Student: The target is a DUF5076 domain-containing protein from Brevundimonas: MTAAALPIPEEITADGESVTELARVWWNGDVPAMVIRPALRDPALMGGVLAELAWNFSRAYAGSHGLDQEQALQGIVQGWQDAHRRAEGLKGTPLMPSVSVAKISGE

The starting nanobody, numbered sequentially like the target: QVQLQESGGGLVQPGGSLRLSCAASGSNIKNYNVGWYRQPPGKQREWVATIDTGSGTEYADSVKGRFAISRDNAKNTVYLQMNDLKPEDTAVYYCNALSIYSESWGQGTQVTVSS

Folding the sequences together gives this model.
Amino acid sequence: MTAAALPIPEEITADGESVTELARVWWNGDVPAMVIRPALRDPALMGGVLAELAWNFSRAYAGSHGLDQEQALQGIVQGWQDAHRRAEGLKGTPLMPSVSVAKISGE
Amino acid sequence: QVQLQESGGGLVQPGGSLRLSCAASGSNIKNYNVGWYRQPPGKQREWVATIDTGSGTEYADSVKGRFAISRDNAKNTVYLQMNDLKPEDTAVYYCNALSIYSESWGQGTQVTVSS
């Protein structure tokens, strides 16, 4: 299965502000592959980014899949809870098969 | 989603050996923690052994030293070598593939240890 790269929003590619890409995530069979850059010094800010991703995906599911937005959000929350529960049940080693960490300083 | 199929079960005398296979399709078994479980007649399913994505292994006390779990990623298969089998090892054996995204079970294979 081939996936096209998602476009970068034009409003952040215009000059005027420094931006940093925090993550690229692909669905690769039954697991993700990702490159992450931990550029936000406060992990709580990253928590906010994750919450906004959940909200935006819930709206997108409503627009593209005909799902009720609140039910889609509930599904994302359930998936988060299930993942944590499953991680606790994994013996000894967290499953992290395809993660790379990019340099913080850009370029 | 990964699909799992067990094979290698059968009837064996006490002290005998069997090798169970858990063949995966639809995804790479290397991305999962794989476990063997068994359900003895009339009892609840119980954990037997696990091999994690780093090939670390763990065993239930009742099978330590007799059973060995292994992974062959080239064949997309996990094995359970069962030695010195005892009547209490009689059960349906299931393999399980677990990640934080999904859990899949095979259909089970019957192992019967009887004189």
């Amino acid at each position: 299965m081939t996936a096209a790269a998602l476009p970068i929003p034009e409003e952040i590619t215009a000059d005027g502000e420094s931006v940093t890409e925090l993550a690229r995530v692909w669905w690769n069979g039954d697991v993700p592959a990702m490159v992450i850059r931990p550029a936000l010094r406060d992990p709580a800010l990253m928590g906010g980014v994750l919450a906004e991703l959940a909200w935006n995906f819930s709206r997108a599911y409503a627009g593209s899949h005909g799902l009720d937005q609140e039910q889609a959000l509930q599904g994302i929350v359930q998936g988060w809870q299930d993942a944590h529960r499953r991680a606790e049940g994994l013996k000894g080693t967290p499953l992290m098969p395809s993660v790379s960490v990019a340099k913080i300083s850009g370029e | 989603q990964v699909q799992l199929q067990e094979s290698g079960g059968g009837l064996v005398q006490p002290g005998g050996s069997l090798r169970l296979s858990c063949a995966a399709s639809g995804s790479n078994i290397k991305n999962y923690n794989v476990g063997w479980y068994r359900q003895p007649p009339g009892k609840q399913r119980e954990w037997v052994a696990t091999i994690d994505t780093g090939s670390g292994t763990e065993y239930a006390d009742s099978v330590k030293g007799r059973f060995a779990i292994s992974r062959d990623n080239a064949k997309n298969t996990v094995y359970l070598q069962m030695n010195d089998l005892k009547p209490e090892d009689t059960a349906v054996y299931y393999c399980n593939a677990l990640s934080i995204y999904s859990e899949s079970w095979g259909q089970g294979t019957q192992v019967t240890v009887s004189s």

All structures and binding outcomes here are computed predictions, not laboratory measurements.

The first design has Y101->R and S102->K in CDR3. Y101 rests against target W27 and P32, while S102 grazes target R86. How does predicted binding compare with the starting template?

Tutor: It is worse, with no reliable pose. Losing an aromatic contact or adding positive charges near target R86 could be responsible.

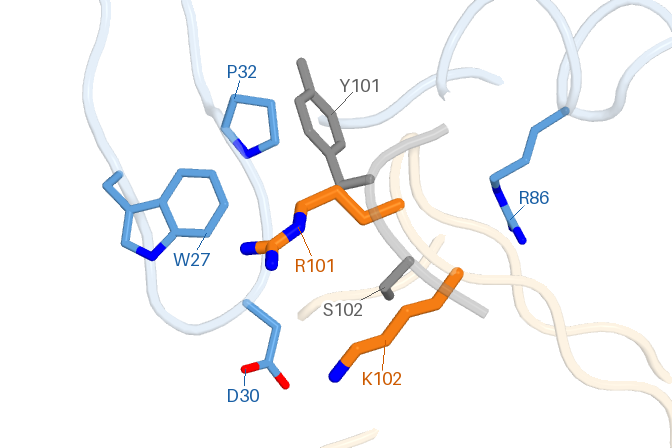
Y101->R and S102->K near target W27, P32 and R86, with old side chains gray, new ones orange and target residues blue. Each close-up shows one of several predicted models, with close polar atoms joined by dashes; the text follows the consensus of the predictions, so the two can differ.

Student: Do G26->N, L98->N and Y101->G leave binding intact? G26 brushes target D30, L98 lies against target R86 and L90, and Y101 meets target W27 and P32.

Tutor: No, predicted binding suffers and the pose is uncertain. Removing two large packing side chains probably costs hydrophobic contact.

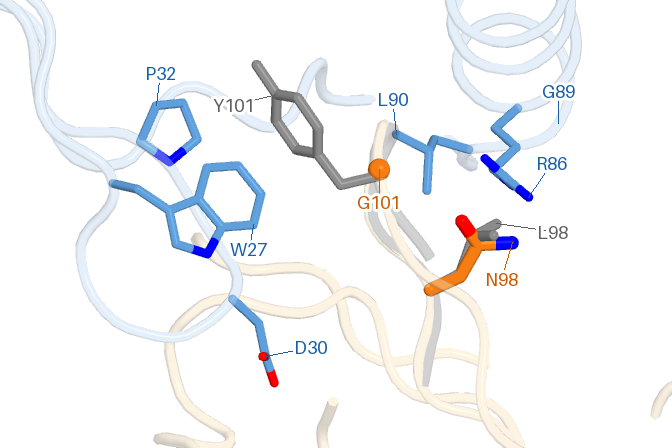
Y101->G and L98->N, overlaid on the template's pose, near target W27, P32, R86 and L90.

Student: Consider D52->N, T53->I and L98->T. In CDR2, D52 skims target K91 and T93, and T53 skims T93; L98 contacts target R86 and L90. Does binding rise, fall or hold?

Tutor: It is predicted to fall, without a dependable pose. Threonine may be too short to replace leucine, though the CDR2 replacements could also matter.

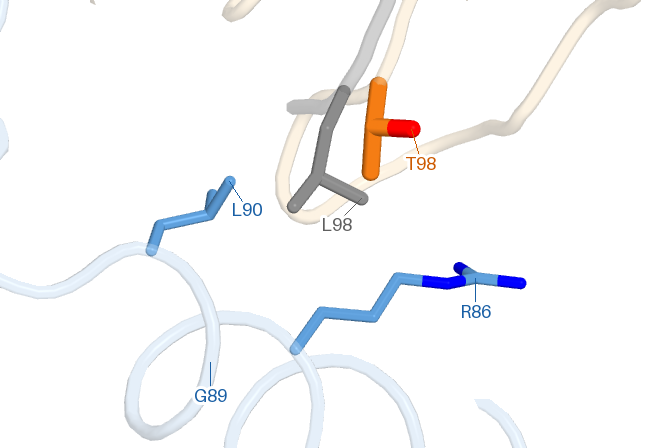
L98->T beside target R86, G89 and L90.

Student: How does N33->A, L98->I and I100->D compare? N33 in CDR1 and L98 both touch target L90. I100 sits on target helix residues A83 and A87, with a backbone hydrogen bond to R86.

Tutor: Predicted binding is far worse, and no pose is trustworthy. Aspartate against two alanines is my suspect, since burying a charge is costly, but it isn't tested alone.

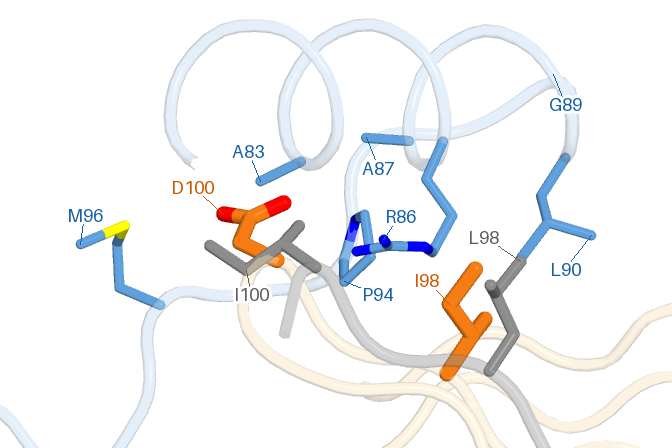
I100->D and L98->I near target A83, R86, A87 and L90.

Student: Does L98->Y alone, at the contact with target R86 and L90, leave binding intact?

Tutor: No, it impairs modelled binding and leaves the pose unresolved. The site seems to suit leucine better than a bulky, polar-tipped ring.

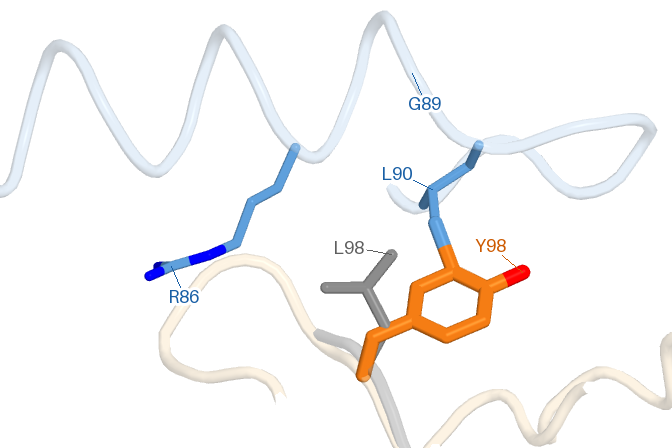
L98->Y beside target R86, G89 and L90.

Student: Consider S27->K and Y101->M. Binder S27, in CDR1, hydrogen-bonds to target D30, and Y101 leans on target W27 and P32. What happens to binding?

Tutor: The prediction drops, with no convincing pose. Lysine may miss serine's short-range bond despite its complementary charge, or methionine may substitute poorly for a ring.

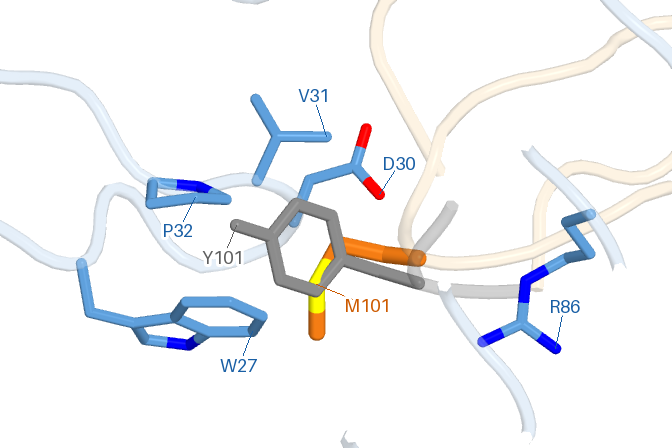
Y101->M near target W27, D30 and P32.

Student: How does N31->S, D52->R and S99->H compare? Binder N31 contacts target V31, D52 brushes target K91 and T93, and S99 brushes target R86.

Tutor: It is expected to bind worse, and its pose is unclear. Arginine might repel target K91, but the three effects can't be separated.

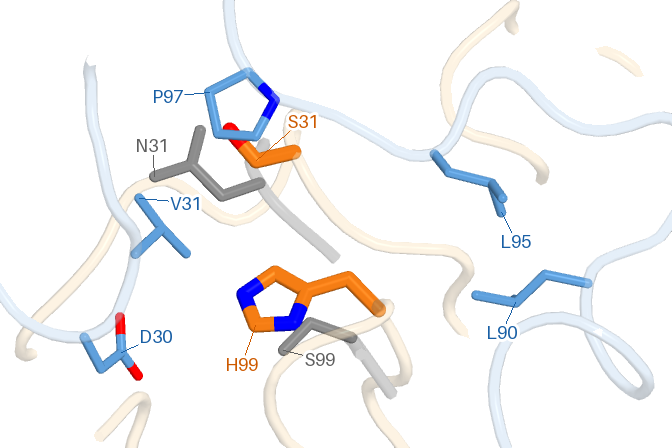
S99->H and N31->S near target D30, V31 and L90.

Student: Do N33->E, T53->Y and I100->W leave binding intact? N33 touches target L90, T53 grazes target T93, and I100 covers target A83 and A87.

Tutor: Yes, and predicted binding improves, so this becomes the template. E33 packs against target L90 and K91 and hydrogen-bonds to the backbone of K91 and G92. Y53 reaches target M96 and P97. W100 keeps isoleucine's contacts and adds target H84. Binder D52 and L98 gain target P94 and G89 respectively, while Y101 loses target W27. The larger rings plausibly cover more nonpolar surface while glutamate anchors the loop, but credit is shared.

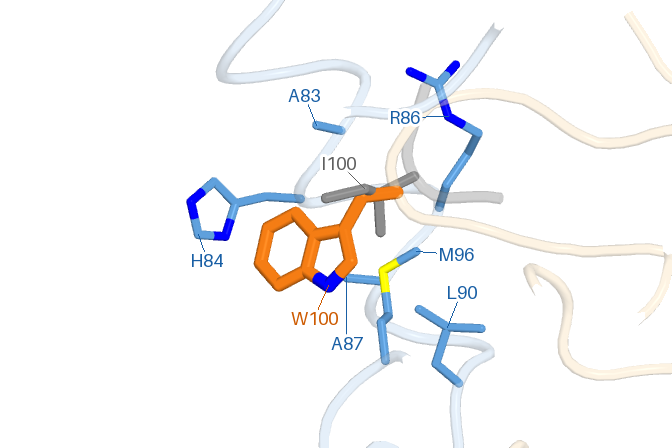
I100->W against target A83, H84, R86 and A87.

Student: Consider Y101->K and S102->T. Y101 now rests on target P32, and S102 still grazes target R86. Does binding rise, fall or hold?

Tutor: It falls sharply in the prediction, with no credible pose. A flexible, charged lysine probably can't replace a ring against proline.

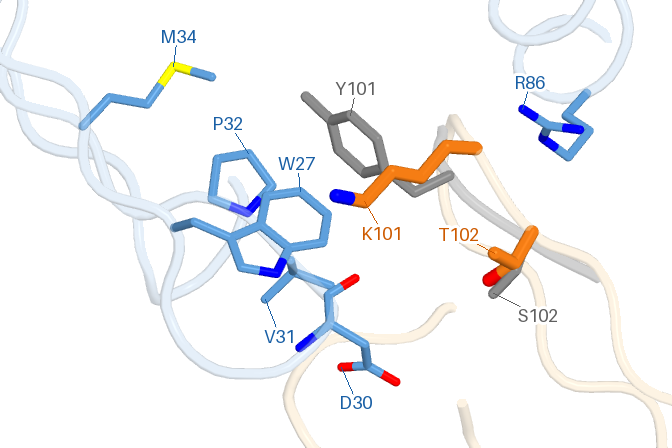
Y101->K and S102->T, overlaid on the template's pose, near target W27, P32 and R86.

Student: How does S102->T alone, at that light contact with target R86, compare with the template?

Tutor: Predicted binding is comparable, so the template stays. T102 also just brushes R86, and Y101 regains target W27. This points to Y101->K as the cause of the previous loss.

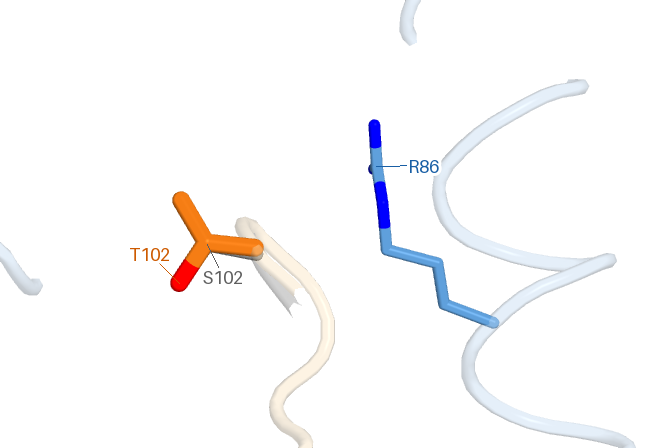
S102->T beside target R86.

Student: Does S99->N leave binding intact? This CDR3 serine only skims target R86 and L90.

Tutor: Yes, the computed binding improves, and N99 joins the template. It keeps those light contacts and adds others with target V31 and M96. Its extra reach may help, though such faint contacts explain little.

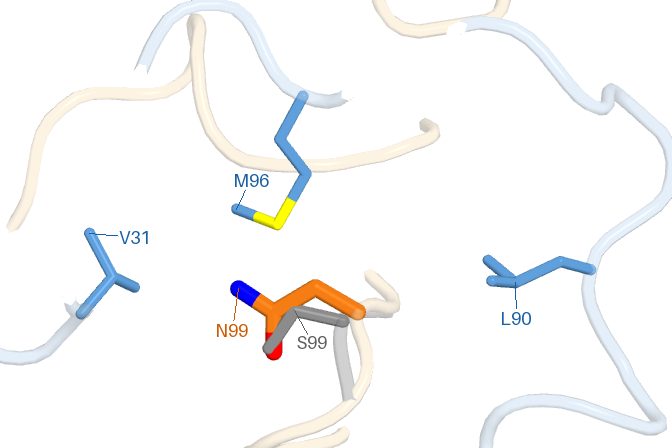
S99->N near target V31, L90 and M96.

Student: Consider Y53->T, L98->K and W100->I. Y53 lies on target P94, M96 and P97, L98 on target R86, G89 and L90, and W100 on target A83, H84 and A87. Which way does binding go?

Tutor: Down, by prediction. T53 packs only against target L95, I100 loses target H84, and D52 loses target P94. K98 keeps target L90 and hydrogen-bonds to the G89 backbone, but no longer rests on R86. Reduced packing likely outweighs the new bond.

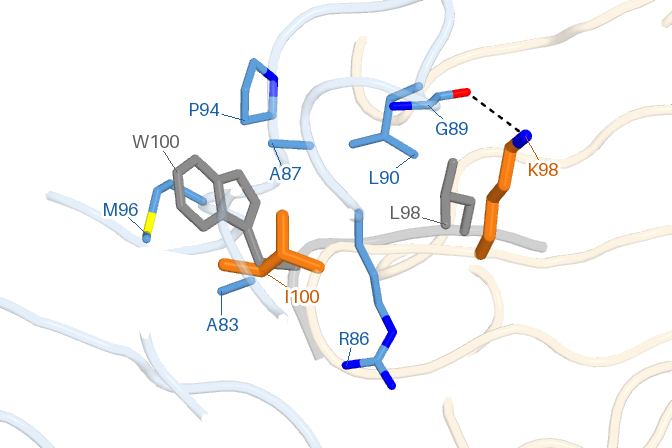
W100->I and L98->K near target A83, R86, A87, G89 and L90.

Student: How does E58->K with S102->F compare? E58, in CDR2, lightly touches target K91, as S102 does target R86.

Tutor: It is predicted to bind better, and both enter the template. K58 lies along target K91 and hydrogen-bonds to its backbone, while F102 packs against target W27. Two lysines might be expected to repel, but this one appears to use the backbone carbonyl. Either that bond or the aromatic contact could explain the gain.

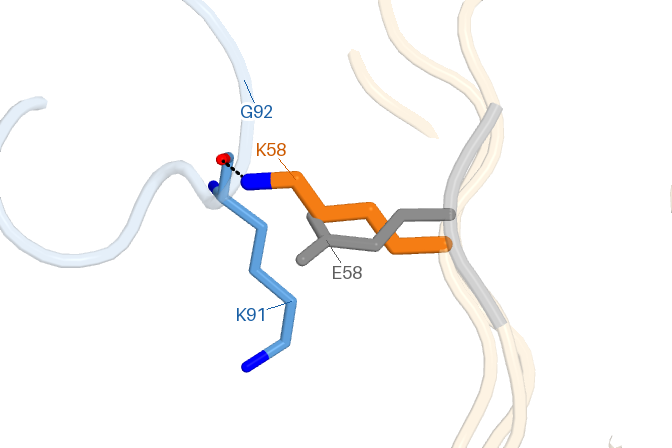
E58->K beside target K91 and G92.

Student: Does Y32->A leave binding intact? This CDR1 tyrosine only brushes target D30 in the template.

Tutor: No, predicted binding weakens. A32 makes no consistent target contact, although D52 gains target G92. So small a lost contact hardly explains it; perhaps the ring supports the binder's loops.

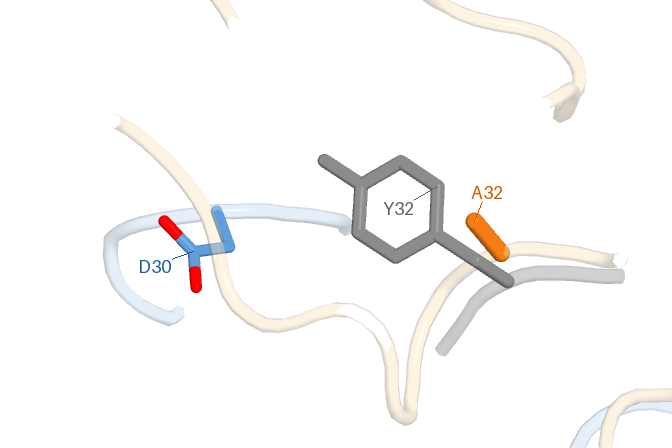
Y32->A near target D30.

Student: Consider E33->S and L98->F. E33 contacts target L90 and K91 and bonds to the K91 backbone; L98 meets target R86, G89 and L90. Does binding rise, fall or hold?

Tutor: The prediction falls steeply. S33 merely grazes target L90, and F98 keeps target G89 and L90 but loses R86. Binder W47, T50 and K58 lose their packing or hydrogen bond with target K91, and N99's new backbone bond to target R86 doesn't compensate. E33 may organize the grip on K91, though phenylalanine could share the blame.

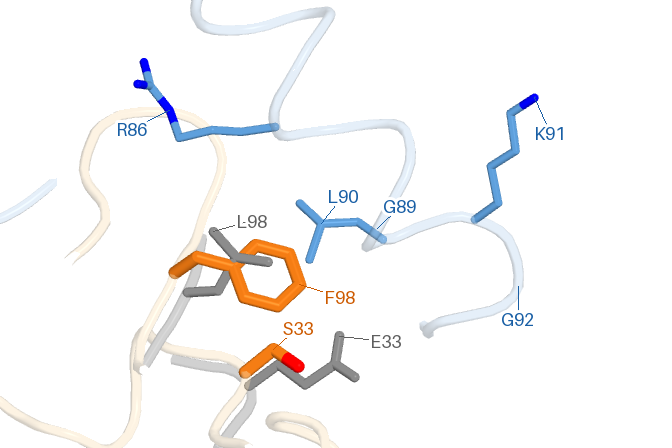
L98->F and E33->S near target R86, L90, K91 and G92.

Student: How does E33->Y with F102->D compare? E33 holds target L90 and K91, and F102 rests on target W27.

Tutor: Modelled binding is far worse. Y33 touches target L90 and T93 without the backbone bond, and T50 and K58 lose target K91. D102 leaves target W27 and only skims R86. Both designs that remove E33 loosen the hold on K91, which suggests an anchoring role, but the lost aromatic contact may also count.

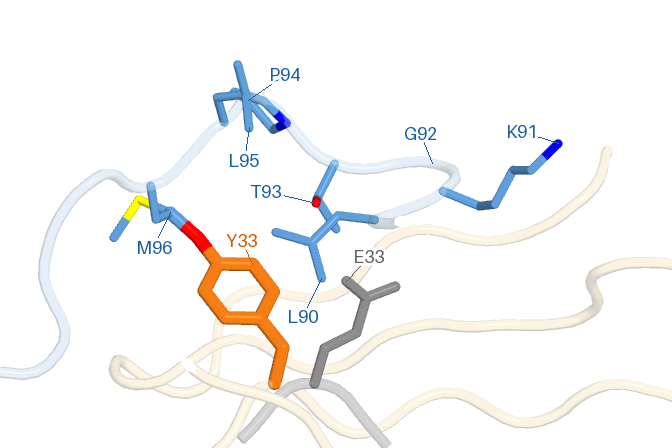
E33->Y near target L90, K91 and T93.

Student: Which design is best overall?

Tutor: The template carrying N33->E, T53->Y, E58->K, S99->N, I100->W and S102->F. It is predicted to bind far better than the start, with moderate confidence in its interface: QVQLQESGGGLVQPGGSLRLSCAASGSNIKNYEVGWYRQPPGKQREWVATIDYGSGTKYADSVKGRFAISRDNAKNTVYLQMNDLKPEDTAVYYCNALNWYFESWGQGTQVTVSS

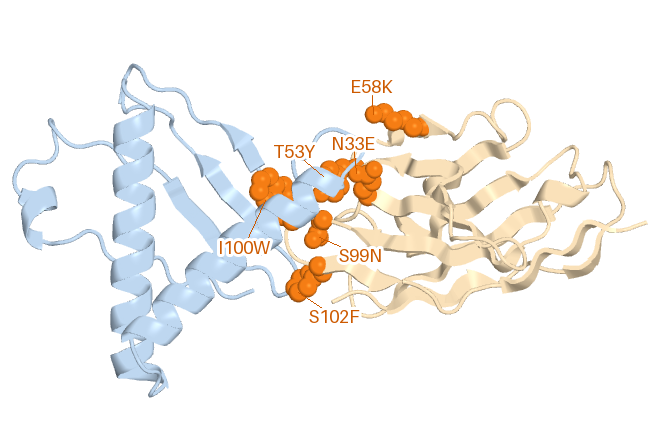
The final complex, with the target pale blue, the binder pale orange and side chains that differ from the start as orange spheres.

Student: What does this target want from a binder?

Tutor: The predictions favor a polar grip on the target's K91 backbone from binder E33 and K58, with W47 and T50 packing against that lysine. They favor aromatics on the surrounding surface: Y53 on target P94 through P97, W100 between that loop and the helix at A83, H84 and A87, Y101 on target P32, and F102 on target W27. Most of these were introduced together with other replacements, so their individual worth is uncertain.

They also favor leucine at binder 98, against target R86, G89 and L90, asparagine at 99 beside target M96, and tyrosine at 32. Small polar CDR1 residues, S27, N28 and N31, supply hydrogen bonds to target D30.

The clearest things to avoid are tyrosine at binder 98, alanine at 32 and lysine at 101. More tentatively, the predictions discourage replacing E33 or putting aspartate at 100 or 102.